The starting design was a 71-residue helical minibinder, modelled against a Streptomyces polyketide cyclase (the sequence used may be one domain of the protein).

Target: MPQVRVSVAVPRTAADVFDFLADGCNLARWHSGVAEIRADRAGTYRYRFPGRRRETLLQRWLDQEGWRISFLGERLWTPLGSQVPRHDFRVAPHGDGCHVDIGVSVRLWGGMVALWPVVEMGWRRDLPEDARRLYRLLTAAGQGGAVADSGAARVRSRQN

Starting binder: MRFDPDELFRKLRRALSEEGVDTPPSDEGIRAVVRAVARSGDPPLARRVLSDRRLIRALVDVLLDVFGRRR

The two are predicted to dock like this:
Amino acid sequence: MPQVRVSVAVPRTAADVFDFLADGCNLARWHSGVAEIRADRAGTYRYRFPGRRRETLLQRWLDQEGWRISFLGERLWTPLGSQVPRHDFRVAPHGDGCHVDIGVSVRLWGGMVALWPVVEMGWRRDLPEDARRLYRLLTAAGQGGAVADSGAARVRSRQN
Amino acid sequence: MRFDPDELFRKLRRALSEEGVDTPPSDEGIRAVVRAVARSGDPPLARRVLSDRRLIRALVDVLLDVFGRRR
Repeated sequence: MPQVRVSVAVPRTAADVFDFLADGCNLARWHSGVAEIRADRAGTYRYRFPGRRRETLLQRWLDQEGWRISFLGERLWTPLGSQVPRHDFRVAPHGDGCHVDIGVSVRLWGGMVALWPVVEMGWRRDLPEDARRLYRLLTAAGQGGAVADSGAARVRSRQN
Repeated sequence: MRFDPDELFRKLRRALSEEGVDTPPSDEGIRAVVRAVARSGDPPLARRVLSDRRLIRALVDVLLDVFGRRR
């Protein structure tokens, strides 16, 4: 299954970042694939793609021991075939902060398989900017001075 | 029977302009779809896409899903 990934270093604890990412309602604040989202049932959300009006479902899966979160989209049918998007997050403690791996996988069937390069192109363009928005969001909630980090601008935080 | 990529581009661009989205897919995105259809290599898809409104609609939906933005 083809996948697009980016990584970002965040000057927040892994536990704080994991809790933030595990709340699917936060996705619309930073993730370009999610325009609006609301909780539906435990671990299930209704959201919409930025270009569409209709809501679709997103189901969360947690691996608390592995610091991993997945959001699995429902199958989307078209005359060309179908697709199932999946968003994966992995948090890894690192120094006073953590690294966040952000991934998108899309399973395609039928004629949709021919369009994989288009899907990949969209995410290769958008996911790095999503990571930067996530970084800014998580550092705006923090305190402290400015410290440069690889791929991120600030490391210094309230963490003592 | 040959597939005309410029005709597909114009059809997709016209259909997208009628969608009323706030940030429509770019010409680059449309060209990526046209290229993918041409590279599919199977004559059925390339031949059918220009004459089948359902396939044009499905390609428009892919462009909206990947690149489009509505409020």

The binder's second and fourth helices lay against a largely hydrophobic patch of the target, made of Pro79 and Leu80 in a loop and a helical stretch from Met112 to Arg125. Its C-terminal tail ran alongside the target's loop around Pro50, Gly51 and Arg52. Each mutant was built from the best design so far, the parent, and compared with it. All the structures, and every gain, loss or tie in binding, were computed rather than measured.

## Mutant 1: L55F

For the L55F mutant, predicted affinity stayed level with the parent's. Leu55, in the binder's fourth helix, had rested on the target's Leu80, and the larger phenylalanine reached Pro79 as well. The extra hydrophobic contact brought no clear benefit, so leucine stayed.

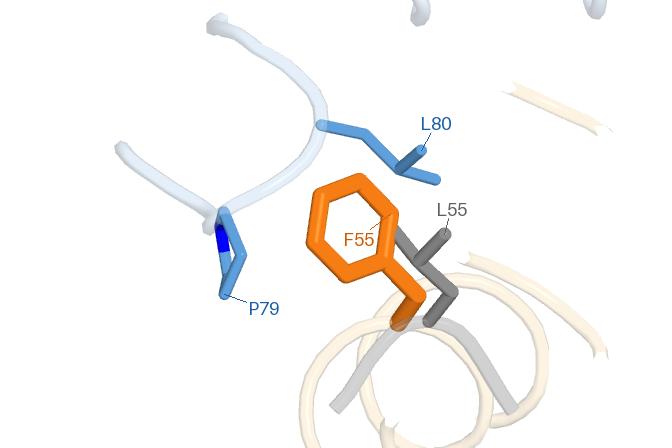
L55F beside the target's Pro79 and Leu80, with the old side chain in gray, the new one in orange and target residues in blue. The close-ups each come from a single predicted structure, whose polar contacts are dashed; a bond that most other predictions lack is treated as absent in the text.

## Mutant 2: F67I

Binding-wise, F67I was predicted to be badly impaired. Phe67, at the end of the binder's fourth helix, had spread across the target's Val118, Met121, Gly122 and Arg125. Isoleucine kept only the Val118 contact, plus a backbone hydrogen bond to Arg125. Glycine leaves an open spot on a helix, which a flat ring probably covered better than a short, branched chain.

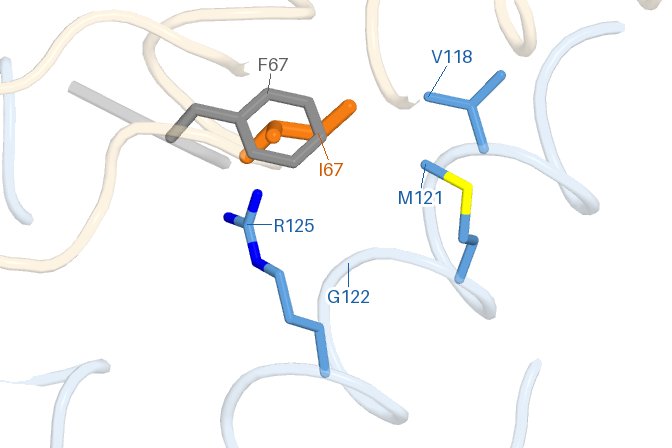
F67I with the target's Val118, Met121, Gly122 and Arg125.

## Mutant 3: G29Q

G29Q probably improved binding, according to the prediction, and became the new parent. Gly29, in the binder's second helix, had made no lasting contact. Glutamine only grazed the target's Arg125, while the binder's Arg69 lost its contact with target Pro50. That hardly explains a gain, though glutamine favors helices more than glycine does and may have steadied this one.

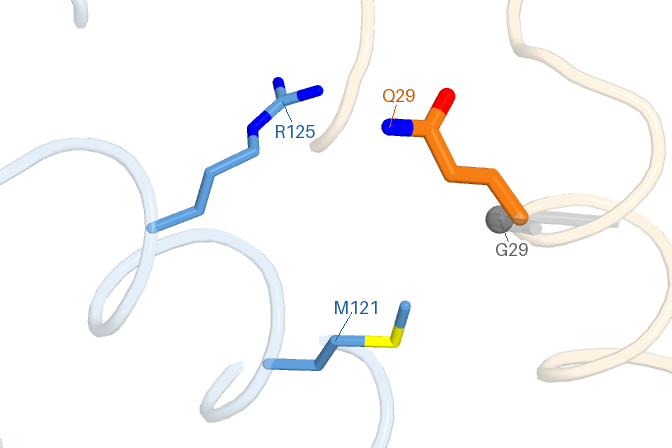
G29Q with the target's Met121 and Arg125.

## Mutant 4: R70Q

With R70Q, computed affinity held level. In this parent, the binder's tail residue Arg70 sat near another positive charge, the target's Arg125. Glutamine removed that pairing but only brushed the target's Pro50 and Gly51, and the swap was not kept.

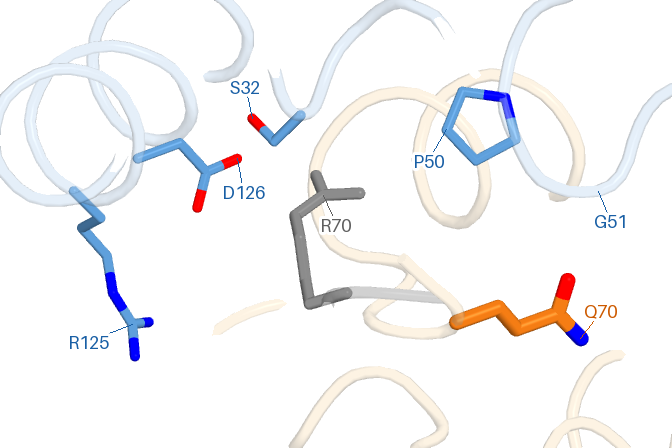
R70Q with the target's Ser32, Pro50, Gly51, Arg125 and Asp126.

## Mutant 5: V66T

Predicted binding improved with V66T, and the swap was carried forward. Val66, in the binder's fourth helix, had touched the target's Val118 and Val119. Threonine, similar in shape but carrying a hydroxyl, kept only Val118.

The new contacts came from its neighbors. The binder's Phe67 gained contact with target Arg125, and its Arg69 settled against target Trp123 and hydrogen-bonded to the backbone of Gly122. The benefit may therefore have come from a better-seated helix end and tail.

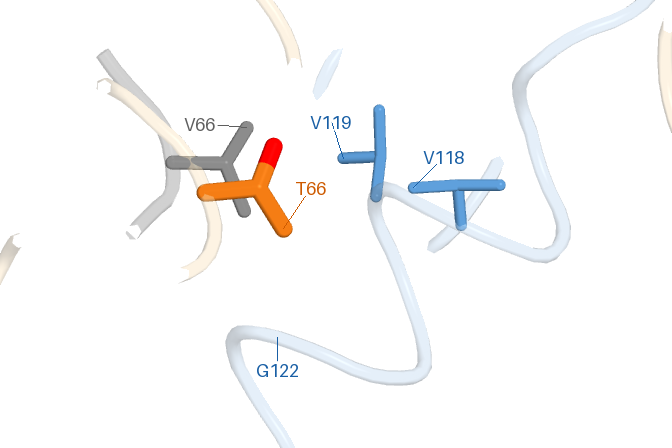
V66T with the target's Val118, Val119 and Gly122.

## Mutant 6: D61Q

D61Q likely strengthened binding in the model, making the parent G29Q+V66T+D61Q. Asp61, in the binder's fourth helix, had leaned on the target's Arg52 without forming a salt bridge. Glutamine kept that contact, reached Thr78 and hydrogen-bonded to the backbone of Gly51. Being longer and able to donate a hydrogen bond, it seemed to suit this loop better than the negative charge had.

Elsewhere, the binder's Arg70 gained contact with target Ser32, while its Leu55 and Leu59 lost touch with target Pro79 and Leu80, respectively.

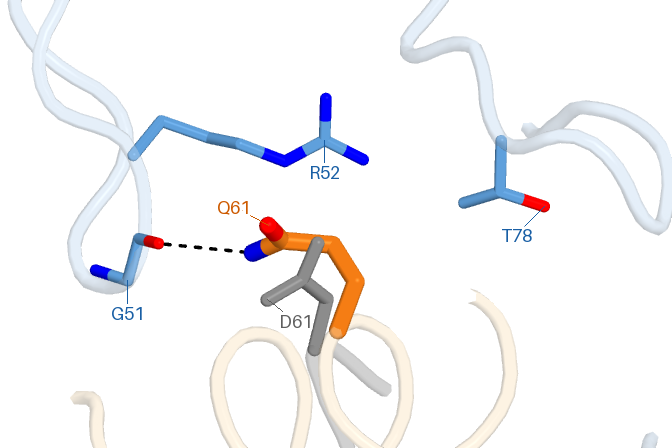
D61Q with the target's Gly51, Arg52 and Thr78.

## Mutant 7: F67L

For F67L, predicted affinity fell sharply. The binder's new leucine held on to the target's Val118 and Met121 and kept the backbone hydrogen bond to Arg125, but no longer lay against Gly122 or Arg125. The binder's Arg70 also lost a salt bridge with target Asp130. Hydrophobicity alone apparently could not replace the ring.

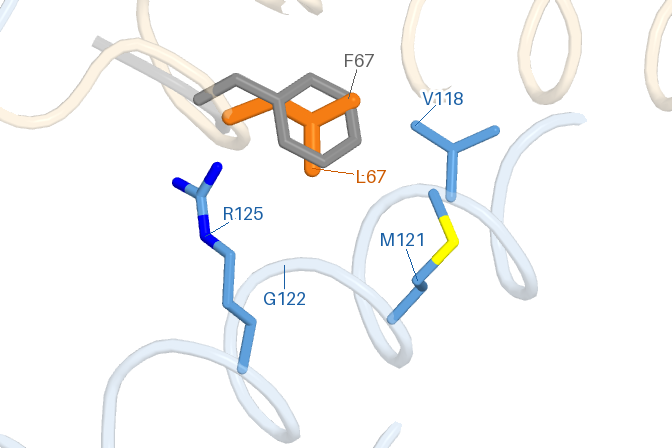
F67L with the target's Val118, Met121, Gly122 and Arg125.

## Mutant 8: R69L

Binding was computed to be impaired by R69L. In the parent, the binder's Arg69 lay against the target's Ser32, Pro50 and Trp123, hydrogen-bonded to the Gly122 backbone and formed a salt bridge with Asp126. Leucine, shorter and uncharged, made no persistent contact, and the binder's Phe67 lost its hold on target Arg125. The arginine had probably been anchoring the tail.

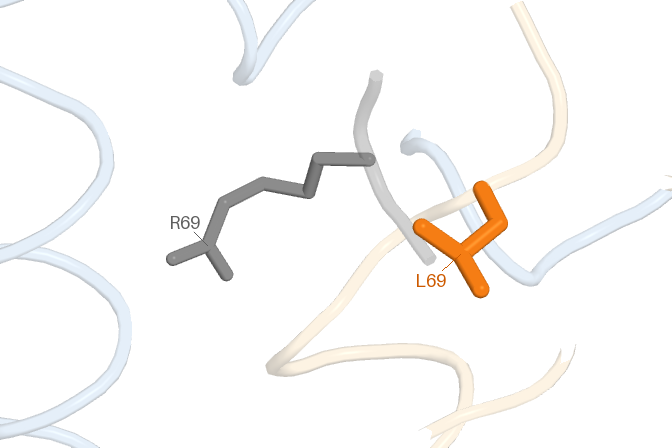
R69L, with the old binder laid onto the new pose and no target residue close enough to draw.

## Mutant 9: R69M

R69M probably weakened binding too, by the prediction. Methionine is long and flexible like arginine, and it did retain the contact with the target's Pro50. But it lost Ser32 and Trp123, along with the bonds to Gly122 and Asp126. Together with the leucine mutant, this suggested that binder position 69 needed arginine's charged, hydrogen-bonding tip as well as its reach.

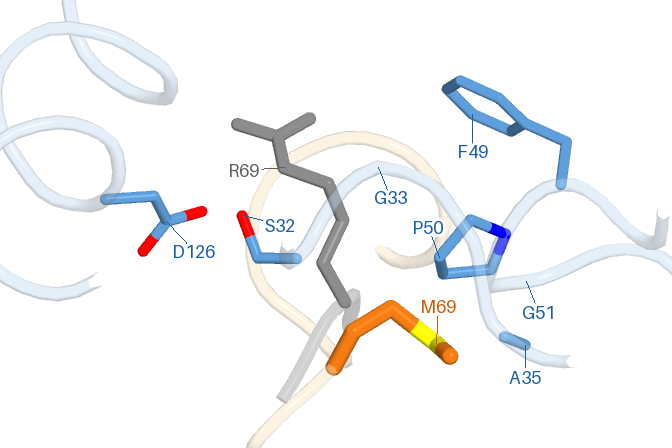
R69M with nearby target residues, including Ser32, Pro50 and Asp126.

## Mutant 10: R71P

Modelled affinity for R71P was about the same as the parent's. Neither arginine nor proline at the binder's last position engaged the target consistently. Removing the charge and stiffening the backbone there seemed to matter little, and arginine stayed.

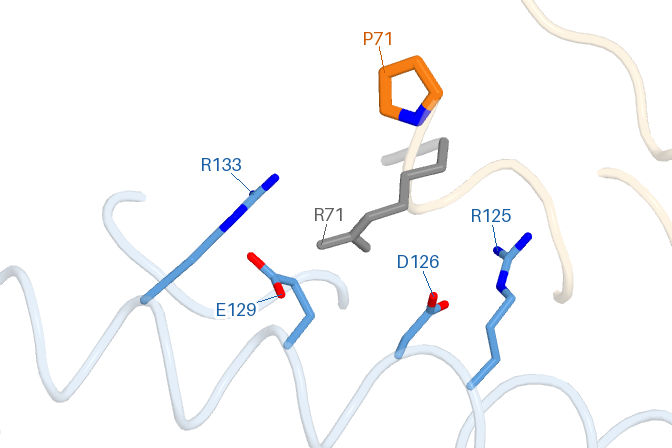
R71P with the target's Arg125, Asp126, Glu129 and Arg133.

## Mutant 11: E19R

Binding-wise, E19R was predicted to be essentially unchanged. Glu19 sat in the binder's first helix and made no regular contact with the target. Arginine made none either, which likely explains why reversing the charge had so little effect. The parent stood.

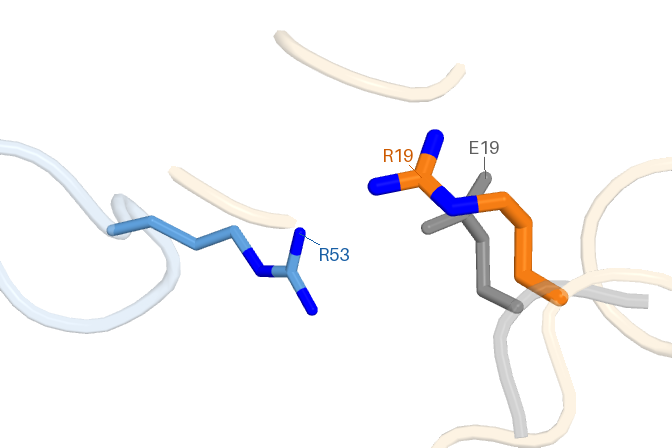
E19R with the target's Arg53.

## Mutant 12: F67V

F67V was expected to weaken binding severely. Valine, much smaller than the binder's phenylalanine, gave up the target's Val118, Met121 and Gly122 and only skimmed Arg125. The binder's neighboring Thr66 also came away from target Val118. A new hydrogen bond from binder Asp65 to target Gln83 evidently could not make up for this.

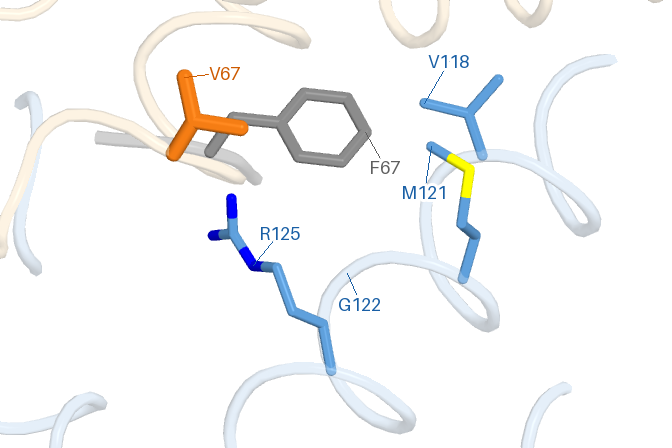
F67V with the target's Val118, Met121, Gly122 and Arg125.

## Mutant 13: R70A

For R70A, predicted affinity stayed level, and the parent was retained. By now the binder's Arg70 touched the target's Ser32 and Arg133 and formed a salt bridge with Asp130. Alanine traded all that for glancing contact with Arg125 and Asp126. Repulsion from Arg133 may have offset the salt bridge, or, as the glutamine mutant also suggested, this position simply contributed little.

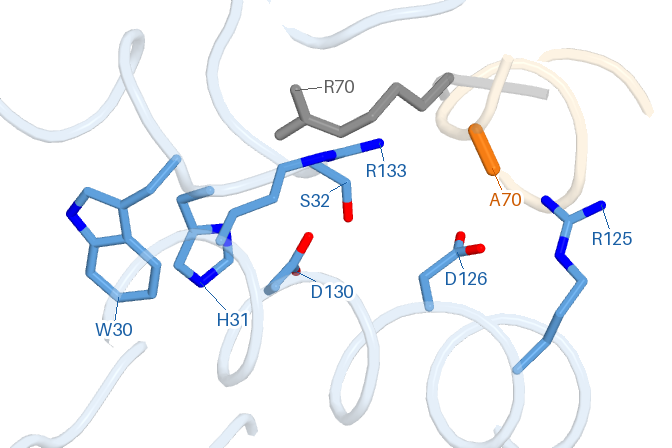
R70A with nearby target residues, including Ser32, Arg125, Asp126, Asp130 and Arg133.

## Mutant 14: F67Y

Computed binding was impaired in F67Y, though less than with isoleucine, leucine or valine. Tyrosine preserved the binder's aromatic ring, yet of its target contacts only Val118 remained. The added hydroxyl may have been too bulky or polar for the ring to sit as before. The contacts alone did not explain why it fared better than leucine.

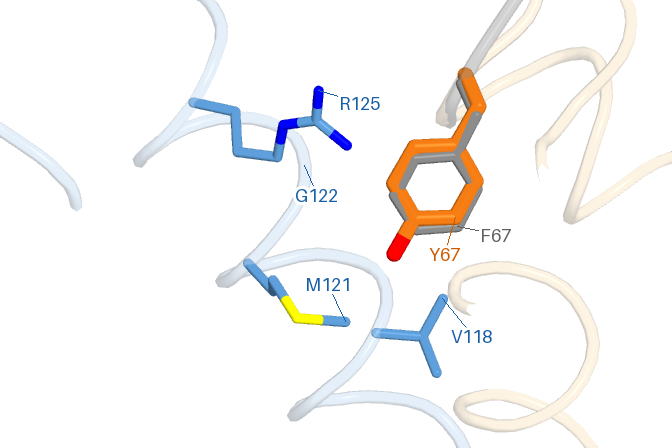
F67Y with the target's Val118, Met121, Gly122 and Arg125.

## Mutant 15: E19K

E19K probably made no difference to binding, going by the prediction, and was not adopted. Like glutamate and arginine before it, lysine at this spot in the binder's first helix found no lasting partner on the target.

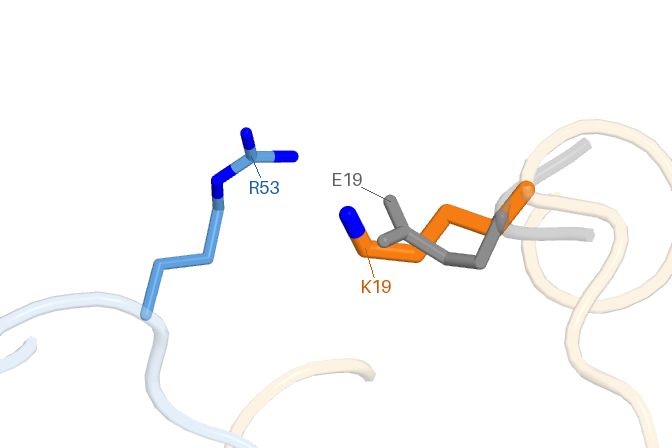
E19K with the target's Arg53.

## Mutant 16: L59Q

With L59Q, modelled affinity remained about where it was. Leu59, in the binder's fourth helix, had sat against the target's Leu115, whereas polar glutamine only brushed Leu80. The binder's Leu55 regained contact with target Pro79, which may have compensated. Leucine was kept.

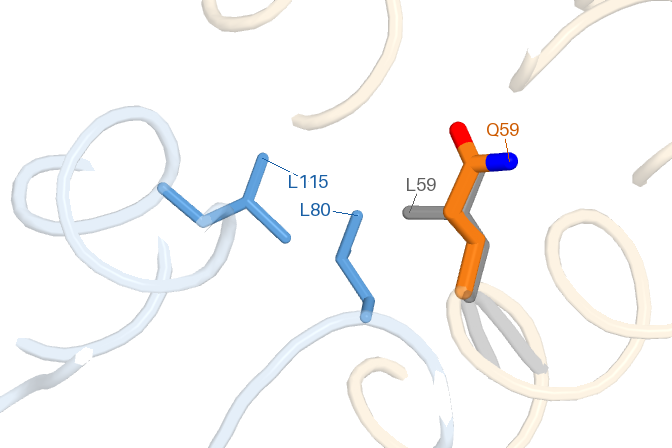
L59Q with the target's Leu80 and Leu115.

## Mutant 17: F67R

Predicted binding was heavily impaired by F67R. Arginine held none of phenylalanine's contacts, plausibly because a positive charge suited neither the target's hydrophobic Val118 and Met121 nor its Arg125. The binder's Arg69 also lost its links to target Pro50, Gly122 and Asp126. A hydrogen bond from binder Asp65 to target Gln83 appeared again, without rescuing the mutant.

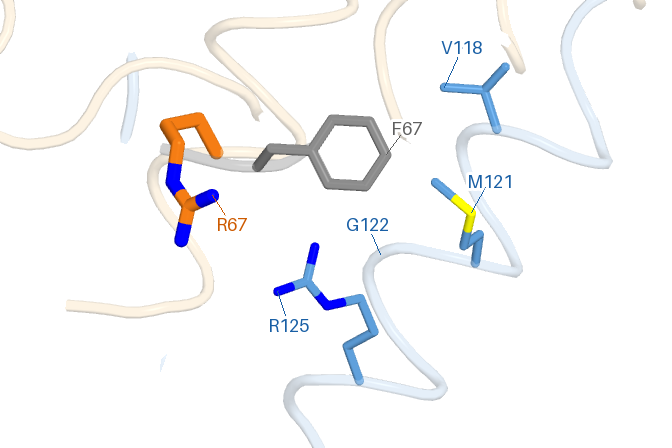
F67R with the target's Val118, Met121, Gly122 and Arg125.

## What the target wanted

The best design was G29Q+V66T+D61Q, with a confidently modelled interface and far better predicted binding than the start.

Final binder: MRFDPDELFRKLRRALSEEGVDTPPSDEQIRAVVRAVARSGDPPLARRVLSDRRLIRALVQVLLDTFGRRR

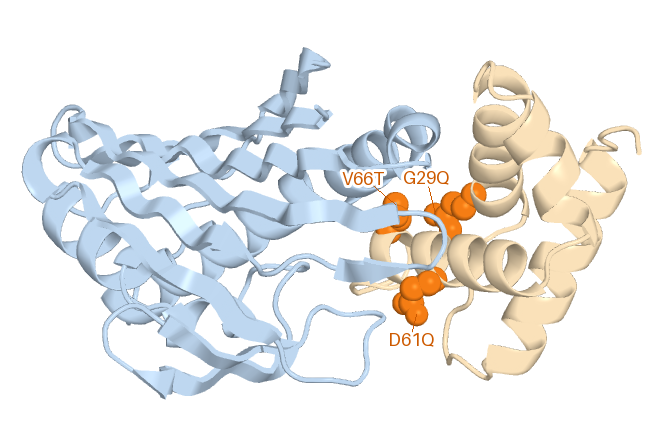
The final complex, with the target in pale blue, the binder in pale orange and the side chains changed from the start as orange spheres.

Above all, the predictions favored phenylalanine at binder position 67, lying across the target's Val118, Met121, Gly122 and Arg125. Next came arginine at binder position 69, reaching the target's Asp126 and the Gly122 backbone. They also favored glutamine at binder position 61 for hydrogen bonding to the target's Gly51, threonine over valine at binder position 66, and glutamine over glycine at binder position 29. Those last two may have helped indirectly.

The binder's Ala32, Val33, Ala36, Ala58 and Val62 supplied compact hydrophobic contacts, and its Asp65 paired with target Arg52, although none of these was varied. Binder positions 19, 55, 59, 70 and 71 tolerated the swaps tried, with no clear gain. What the predictions argued against was replacing the binder's Phe67 with an aliphatic or positively charged residue, or even tyrosine, and trading its Arg69 for a hydrophobic side chain.